# Fitting a Minibinder to a Nautilia Transporter

The surface this binder covers is a spread of hydrophobic side chains and exposed backbone, bordered by charged residues. It belongs to a transporter from Nautilia, and the sequence used here may be a single domain of it.

Target sequence: MNKLIGEITDIQSLERLNLIKCKVGSQTVNVLMLEMNIDMKPGKKAELLIKPTAVSISGERCSFENSLRGQISEINKGEILSSITVDVEGFEIECIMLSEYDNFEKNVFVMFKANDVAIGKVFE

The 93-residue minibinder meets this surface with a helix, several strands and their loops.

Starting binder: SNFLDRNFELTAKAYDIDSNGKIIYFEYTFTGLMKDIIEDMLEAFEKDGVEMSDDKLDLMIEYFEEEADENEDDPDAEDNLAIGAFSFTLRPQ

The two are predicted to dock like this:
Amino acid sequence: MNKLIGEITDIQSLERLNLIKCKVGSQTVNVLMLEMNIDMKPGKKAELLIKPTAVSISGERCSFENSLRGQISEINKGEILSSITVDVEGFEIECIMLSEYDNFEKNVFVMFKANDVAIGKVFE
Amino acid sequence: SNFLDRNFELTAKAYDIDSNGKIIYFEYTFTGLMKDIIEDMLEAFEKDGVEMSDDKLDLMIEYFEEEADENEDDPDAEDNLAIGAFSFTLRPQ
């Protein structure tokens, strides 16, 4: 499971849905979530959780809900599945993908949907 | 102690979007052994047409196991998780 720490910078609400924006280093992560029984405010830090199977990698920047710039630090190639680890702002993000599609240059973008990001802990 | 064999109360909230773009909300409360809670929750979701992917279910179980083990001696512990169309609150019983 991928874990990042981000600072909450903005909260927009539609009824009980919240679009949370978190700063991770110099980059922003968007989280679409159903309200929790936790006091969330700009300035608090949150633990962000993402399954490696929910992460995609691109060689080019595209307009997407989450697209974080990073560098590949490790590739563990299997027969069918490969694990690619990307360094993003000092956090290691693992992506699981088909081995046929694991060919990238070092500088990449990791992509994931806003609703594939989990929040569990919020800190002061 | 084994997380799946411990007693909890789980509050589960979900949303869906109907064919008209209206947001529909669901709320459930389950009590008992965590293994029974998970089974009852999935049955309730199926009855209401609420879909939860295996990836999100696995994330939820893994997260709460870690938090529940960390807070095992705190009878007032309250652990929360928001993921996808769901938010959960877990309390020891």

All effects on binding described here, like the structures behind them, are predicted by computation, and none is measured. Each mutant is made from and compared with the reference, the best design so far, and its replacements are kept only if it ranks higher. Residues belong to the binder unless identified as the target's.

## The strands and the interface helix

What happens when Ile23Pro, Glu62Asp and Gly84Leu enter the starting design? The mutant ranks lower. Ile23 rests against target Leu14 and Leu17, whereas proline, generally a poor fit for a strand, holds neither. The shorter Asp62 hardly reaches target Met1, and position 84 shifts its backbone hydrogen bonding from target Asn115 to target Leu34 and Glu35.

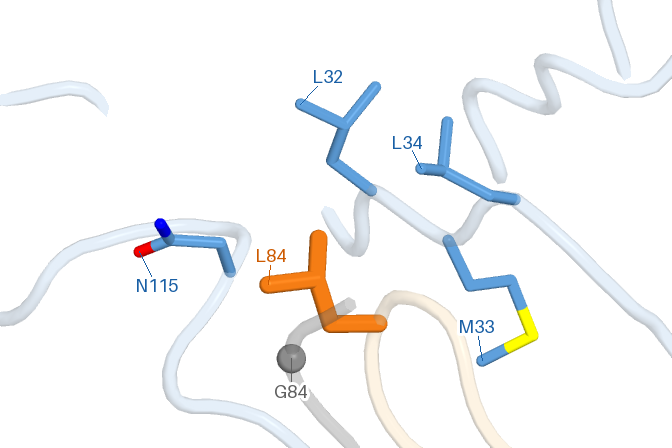
Gly84Leu, with the old residue gray, the new one orange, and target Leu32, Met33, Leu34 and Asn115 blue. Throughout, dashed lines are the polar contacts of just the one model drawn; the text follows the consensus of the predictions, so the two can differ.

How does the helix take Asp58Thr, Glu62Gly and Tyr63Met? Together they are predicted to diminish binding greatly. Met63 still meets target Leu49 but lacks tyrosine's packing and hydrogen bond with target Gly120. Gly62 lets go of target Met1 and may also loosen the helix.

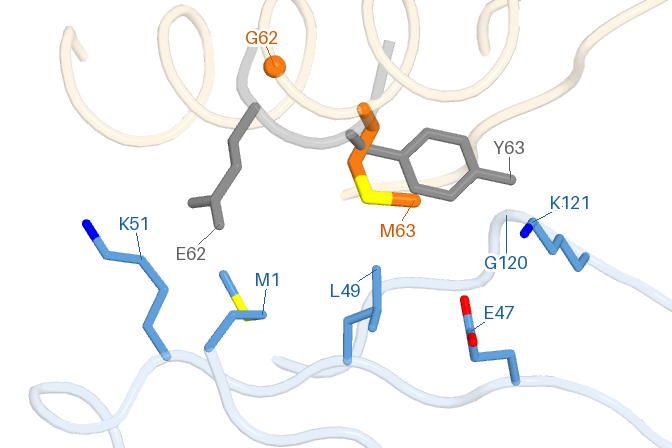
Tyr63Met and Glu62Gly beside target Met1, Leu49 and Gly120.

What about Asp55Asn, Lys56Gln and Ser87Arg? This is a far poorer predicted binder. Asn55 gains a hydrogen bond to target Thr53, but neutral Gln56 cannot keep the salt bridge to target Asp116. Bulky Arg87 lies against target Asn37, giving up serine's contacts with target Leu34, Glu35 and Met36.

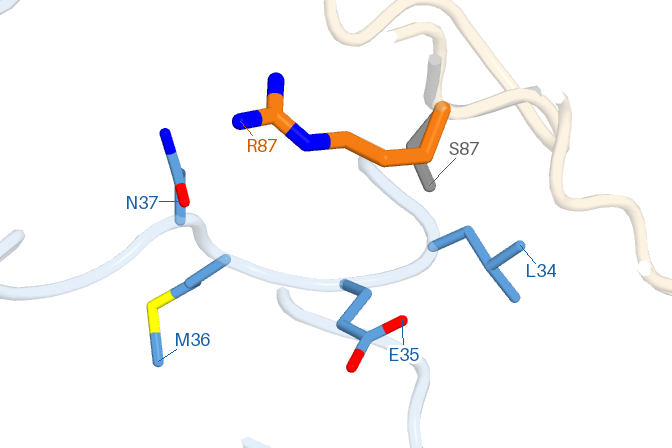
Ser87Arg with target Leu34, Glu35, Met36 and Asn37.

Where do Tyr63Lys, Leu81Phe and Ala82Pro leave the design? It ranks far lower, and the model cannot place it reliably. In the reference, the backbone of Ala82 hydrogen-bonds to that of target Ile119. Proline has no amide hydrogen and may disrupt this pairing, though losing the Tyr63 ring could matter as much.

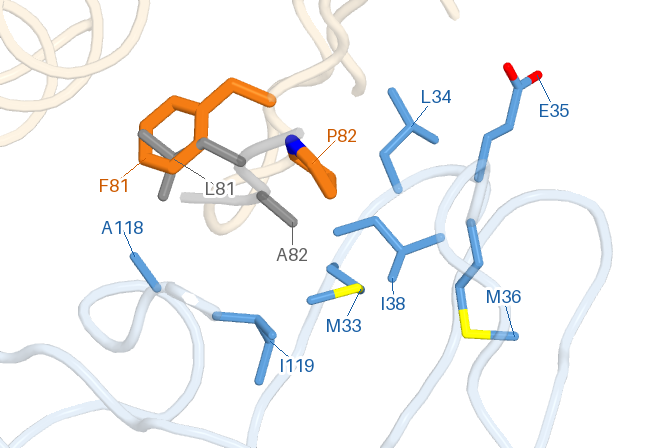
Ala82Pro and Leu81Phe near target Met33, Met36 and Ile119.

What follows from Lys13Gly, Asp55Asn and Ser87Ala? The mutant is more likely to bind, by the model, and becomes the reference. Gly13 removes a positive charge near target Arg16, which now pairs with Glu27. Asn55 hydrogen-bonds to target Thr53, while Ala87 retains only the packing against target Leu34. Relief of charge repulsion is a plausible reason, but no replacement is tested alone.

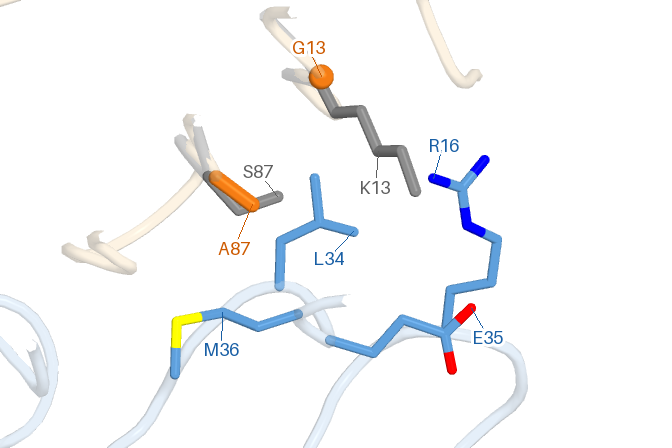
Ser87Ala and Lys13Gly with target Arg16, Leu34, Glu35 and Met36.

## Around target Asp116, Ala118 and Ile119

How do Leu33Lys, Ala77Gly and Ile83Ser fare? Predicted binding falls sharply, and no dependable complex emerges. Of the original residues, only Ile83 has a steady partner, target Ala118, so a small polar serine may leave that hydrophobic spot uncovered.

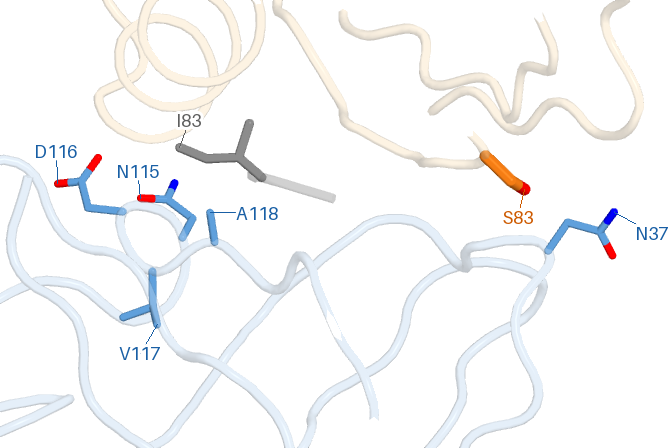
Ile83Ser, overlaid on the reference pose, near target Asp116, Val117 and Ala118.

What do Asn55Asp, Lys56Gln and Ala82Ser do? They make a much poorer predicted binder. Asp55 keeps the hydrogen bond to target Thr53, and Ser82 preserves alanine's contacts. The clearest loss is again the bridge from Lys56 to target Asp116, although a hydroxyl against target Met33 and Met36 may also be costly.

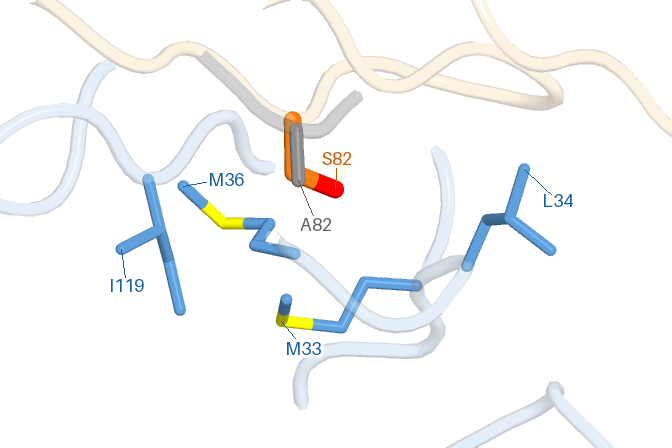
Ala82Ser among target Met33, Leu34, Met36 and Ile119.

And if the replacements are Leu59Lys, Glu66Asp and Phe86Met? By the model, binding becomes far less likely, with the binder's position uncertain. Leu59 nestles among target Leu49, Ile50, Lys51 and Ala118, where a lysine would probably bury its charge beside a like one. Asp66 may also fall short of target Lys3, the partner of Glu66.

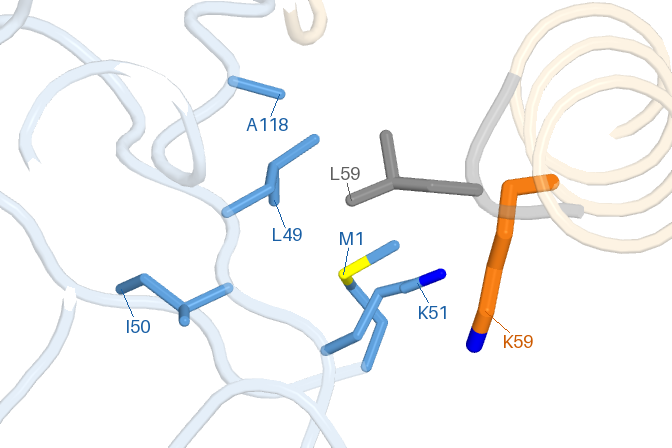
Leu59Lys facing target Leu49, Ile50, Lys51 and Ala118.

## The patches at target Arg16 and Met1

Which way do Ala14Arg, Glu27Leu and Glu62Lys move the ranking? It drops a long way. Leu27 touches target Arg16 but cannot pair with its charge. Reversing the charge at position 62 removes a salt bridge to target Lys51 and a hydrogen bond to the backbone of target Met1.

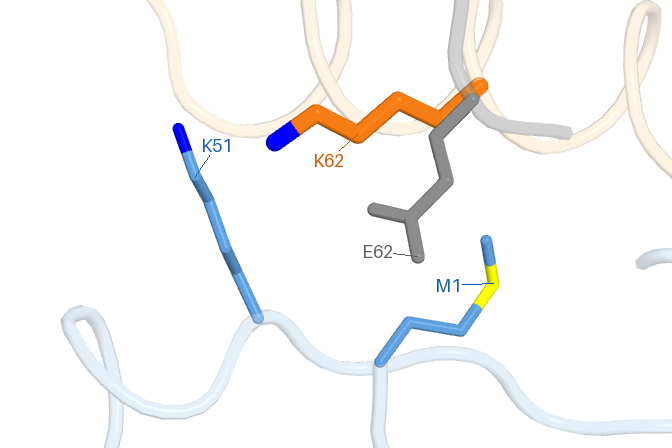
Glu62Lys next to target Met1 and Lys51.

What comes of Ile23Phe, Tyr63Asp and Gly84Leu? The mutant ranks far below the reference. Its docking is too uncertain to show new contacts, but a short, charged aspartate seems a poor substitute for the ring that covers target Leu49 and Gly120. The other replacements add bulk that may not fit.

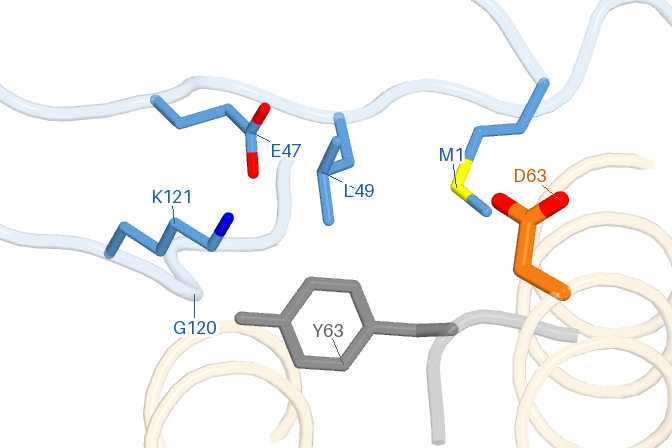
Tyr63Asp, superimposed on the reference pose, with target Glu47, Leu49 and Gly120.

How does the design respond to Ala14Trp, Tyr15Ile and Glu62Tyr? It is much less likely to bind, by the model, which finds no convincing arrangement. Isoleucine may fail to span target Leu17 and Leu34 as Tyr15 does, and Tyr62 has no charge to offer target Lys51.

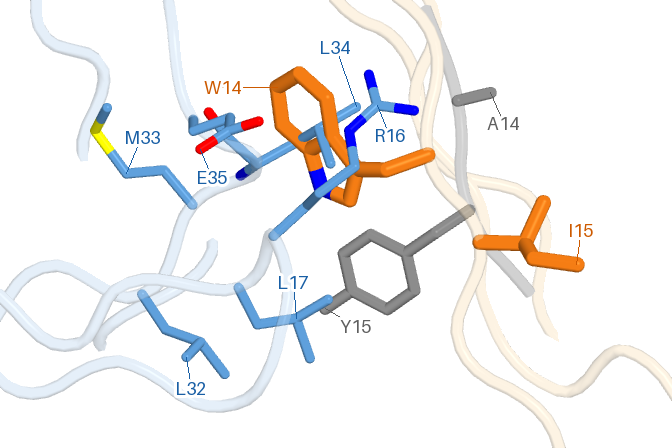
Tyr15Ile and Ala14Trp, placed on the reference pose, near target Arg16, Leu17 and Leu34.

What is the effect of Glu27Asp, Ala44Thr and Asp69Glu? They are predicted to boost binding, and this mutant becomes the reference. Asp27 keeps the salt bridge to target Arg16 with a shorter side chain, while positions 44 and 69 make no lasting contact before or after. The contacts do not explain the gain.

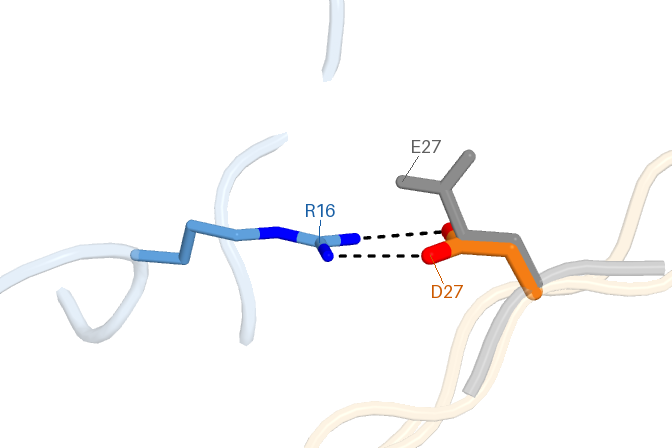
Glu27Asp opposite target Arg16.

## The helix's acidic residues and the loop by target Leu34

Where does a mutant with Glu67Gln, Gly84Phe and Phe86Met land? It ranks much lower and has no trustworthy pose. Gly84 makes backbone hydrogen bonds with target Leu34 and Asn115, a geometry that may need glycine's flexibility. Gln67 also gives up the charge that pairs with target Lys121.

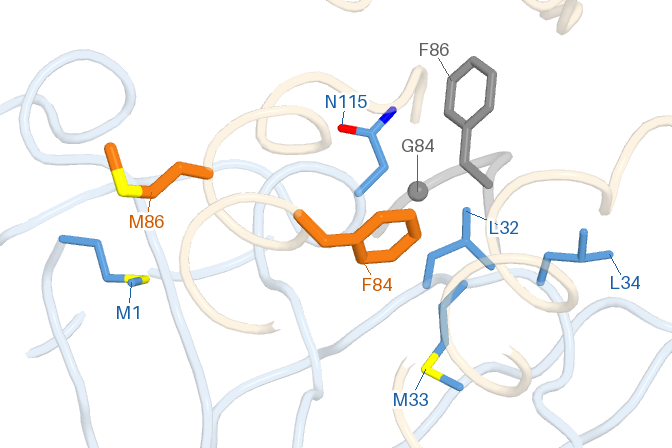
Gly84Phe and Phe86Met, overlaid on the reference pose, beside target Met33, Leu34 and Asn115.

What should we expect from Glu62Ala, Glu70Gln and Ala85Gln? The result is a poorer predicted binder. Ala62 only grazes target Met1, losing the hydrogen bond to its backbone, and Gln70 forfeits a salt bridge to target Lys121. Gln85 adds little contact in return.

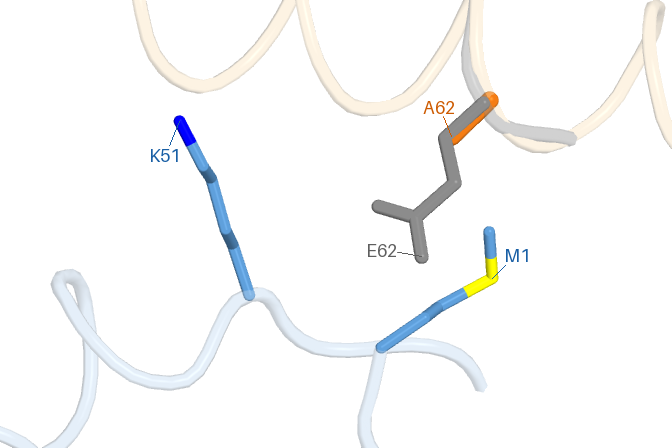
Glu62Ala with target Met1 and Lys51.

How do Asp27Glu, Glu66Leu and Phe86Leu compare with the reference? The model predicts greatly diminished binding. Glu27 still pairs with target Arg16, but Leu66 trades the salt bridge to target Lys3 for packing against target Met1. Leu86 merely brushes the surface, and nearby Gly84 loses its bond to target Asn115.

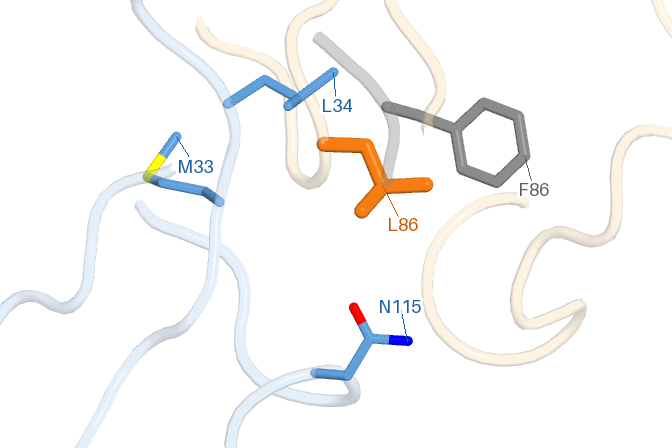
Phe86Leu near target Met33, Leu34 and Asn115.

## The interface tyrosines

What do Tyr63Arg, Glu66Asp and Leu81Ile bring? This mutant ranks far lower. Arg63 gains a salt bridge to target Glu47, yet leaves target Leu49 and sits near the like charge of target Lys121. Ile81 reaches target Ala118, but Asp66 loses target Lys3. The new contacts apparently cannot repay these losses.

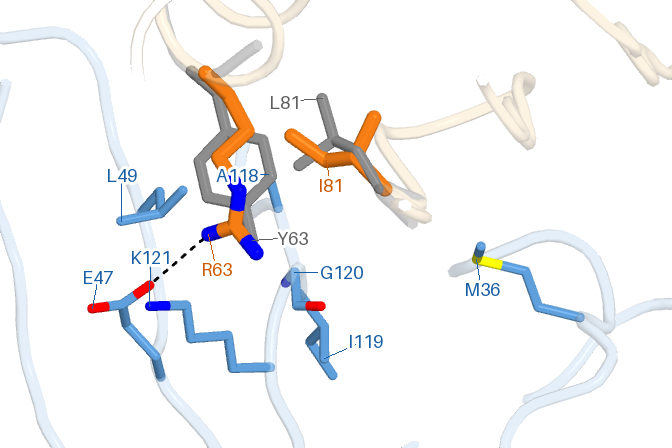
Tyr63Arg and Leu81Ile among target Glu47, Leu49, Ala118 and Lys121.

What happens with Tyr15Phe, Asp27Ser and Leu81Ala? Binding is far less likely, by the model. Phe15 keeps target Leu17 but exchanges target Leu34 for target Leu32. Ser27 loses the salt bridge to target Arg16, and Ala81 withdraws from leucine's light contacts. Any of these could contribute.

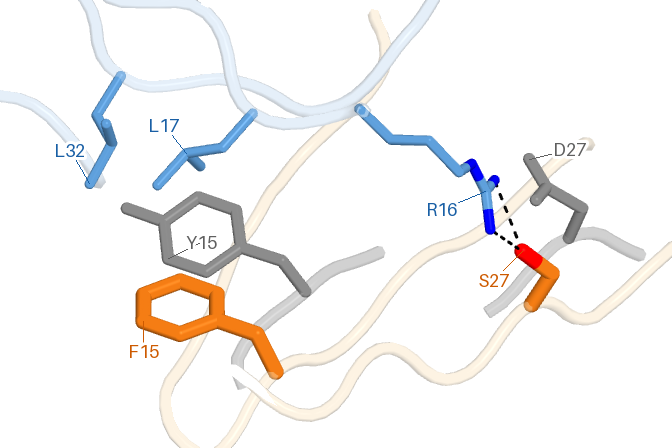
Tyr15Phe and Asp27Ser, with the reference laid onto the mutant's pose, near target Arg16, Leu17 and Leu32.

How do Tyr25Ala, Lys56Leu and Glu66Ala turn out? They give a much poorer predicted binder with no reliable placement. Alanine cannot reproduce Tyr25's hydrogen bonds to target Glu15 and Arg16 and is unlikely to match its broad packing. The charges that pair with target Asp116 and Lys3 disappear as well.

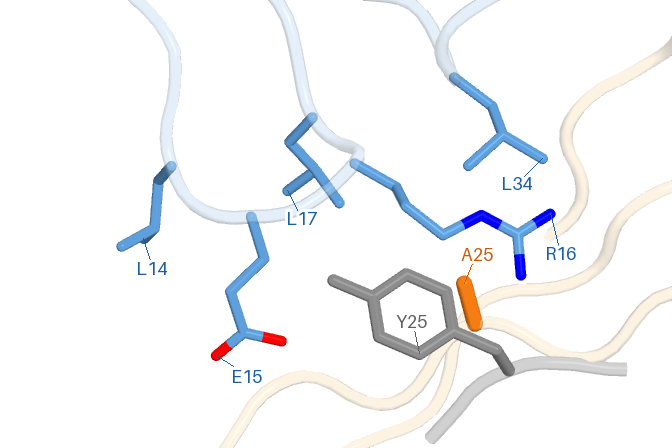
Tyr25Ala, set on the reference pose, with target Glu15, Arg16, Leu17 and Leu34.

## The whole interface

The best design carries Lys13Gly, Glu27Asp, Ala44Thr, Asp55Asn, Asp69Glu and Ser87Ala. It ranks far above the start, and its interface is predicted with confidence.

Final binder: SNFLDRNFELTAGAYDIDSNGKIIYFDYTFTGLMKDIIEDMLETFEKDGVEMSDNKLDLMIEYFEEEAEENEDDPDAEDNLAIGAFAFTLRPQ

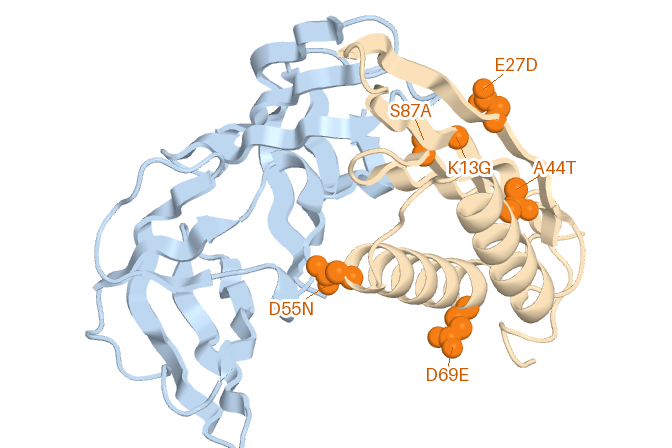
The final complex, with the target pale blue, the binder pale orange and the side chains that differ from the start as orange spheres.

What, then, does this target want? Because replacements always come in groups, the lesson at each position is an inference. The predictions favor broad aromatic and aliphatic side chains over the hydrophobic patches: Tyr15, Ile23 and Tyr25 around target Leu17, and Leu59, Tyr63 and Ile83 across target Leu49 and Ala118. They favor small residues where the chains come close, with Ala82 and Gly84 bonding to the target's backbone and Ala87 resting on target Leu34.

Around the rim, the predictions favor complementary partners: an acid at position 27 for target Arg16, Lys56 for target Asp116, a hydrogen-bonding side chain at position 55 for target Thr53, and glutamates at positions 62, 66, 67 and 70, long enough to reach target Met1, Lys3 and Lys121. They disfavor positive charges near the target's arginine and lysines, proline in the contacting strands, bulk at position 84, and charged or small polar residues in place of the hydrophobic anchors.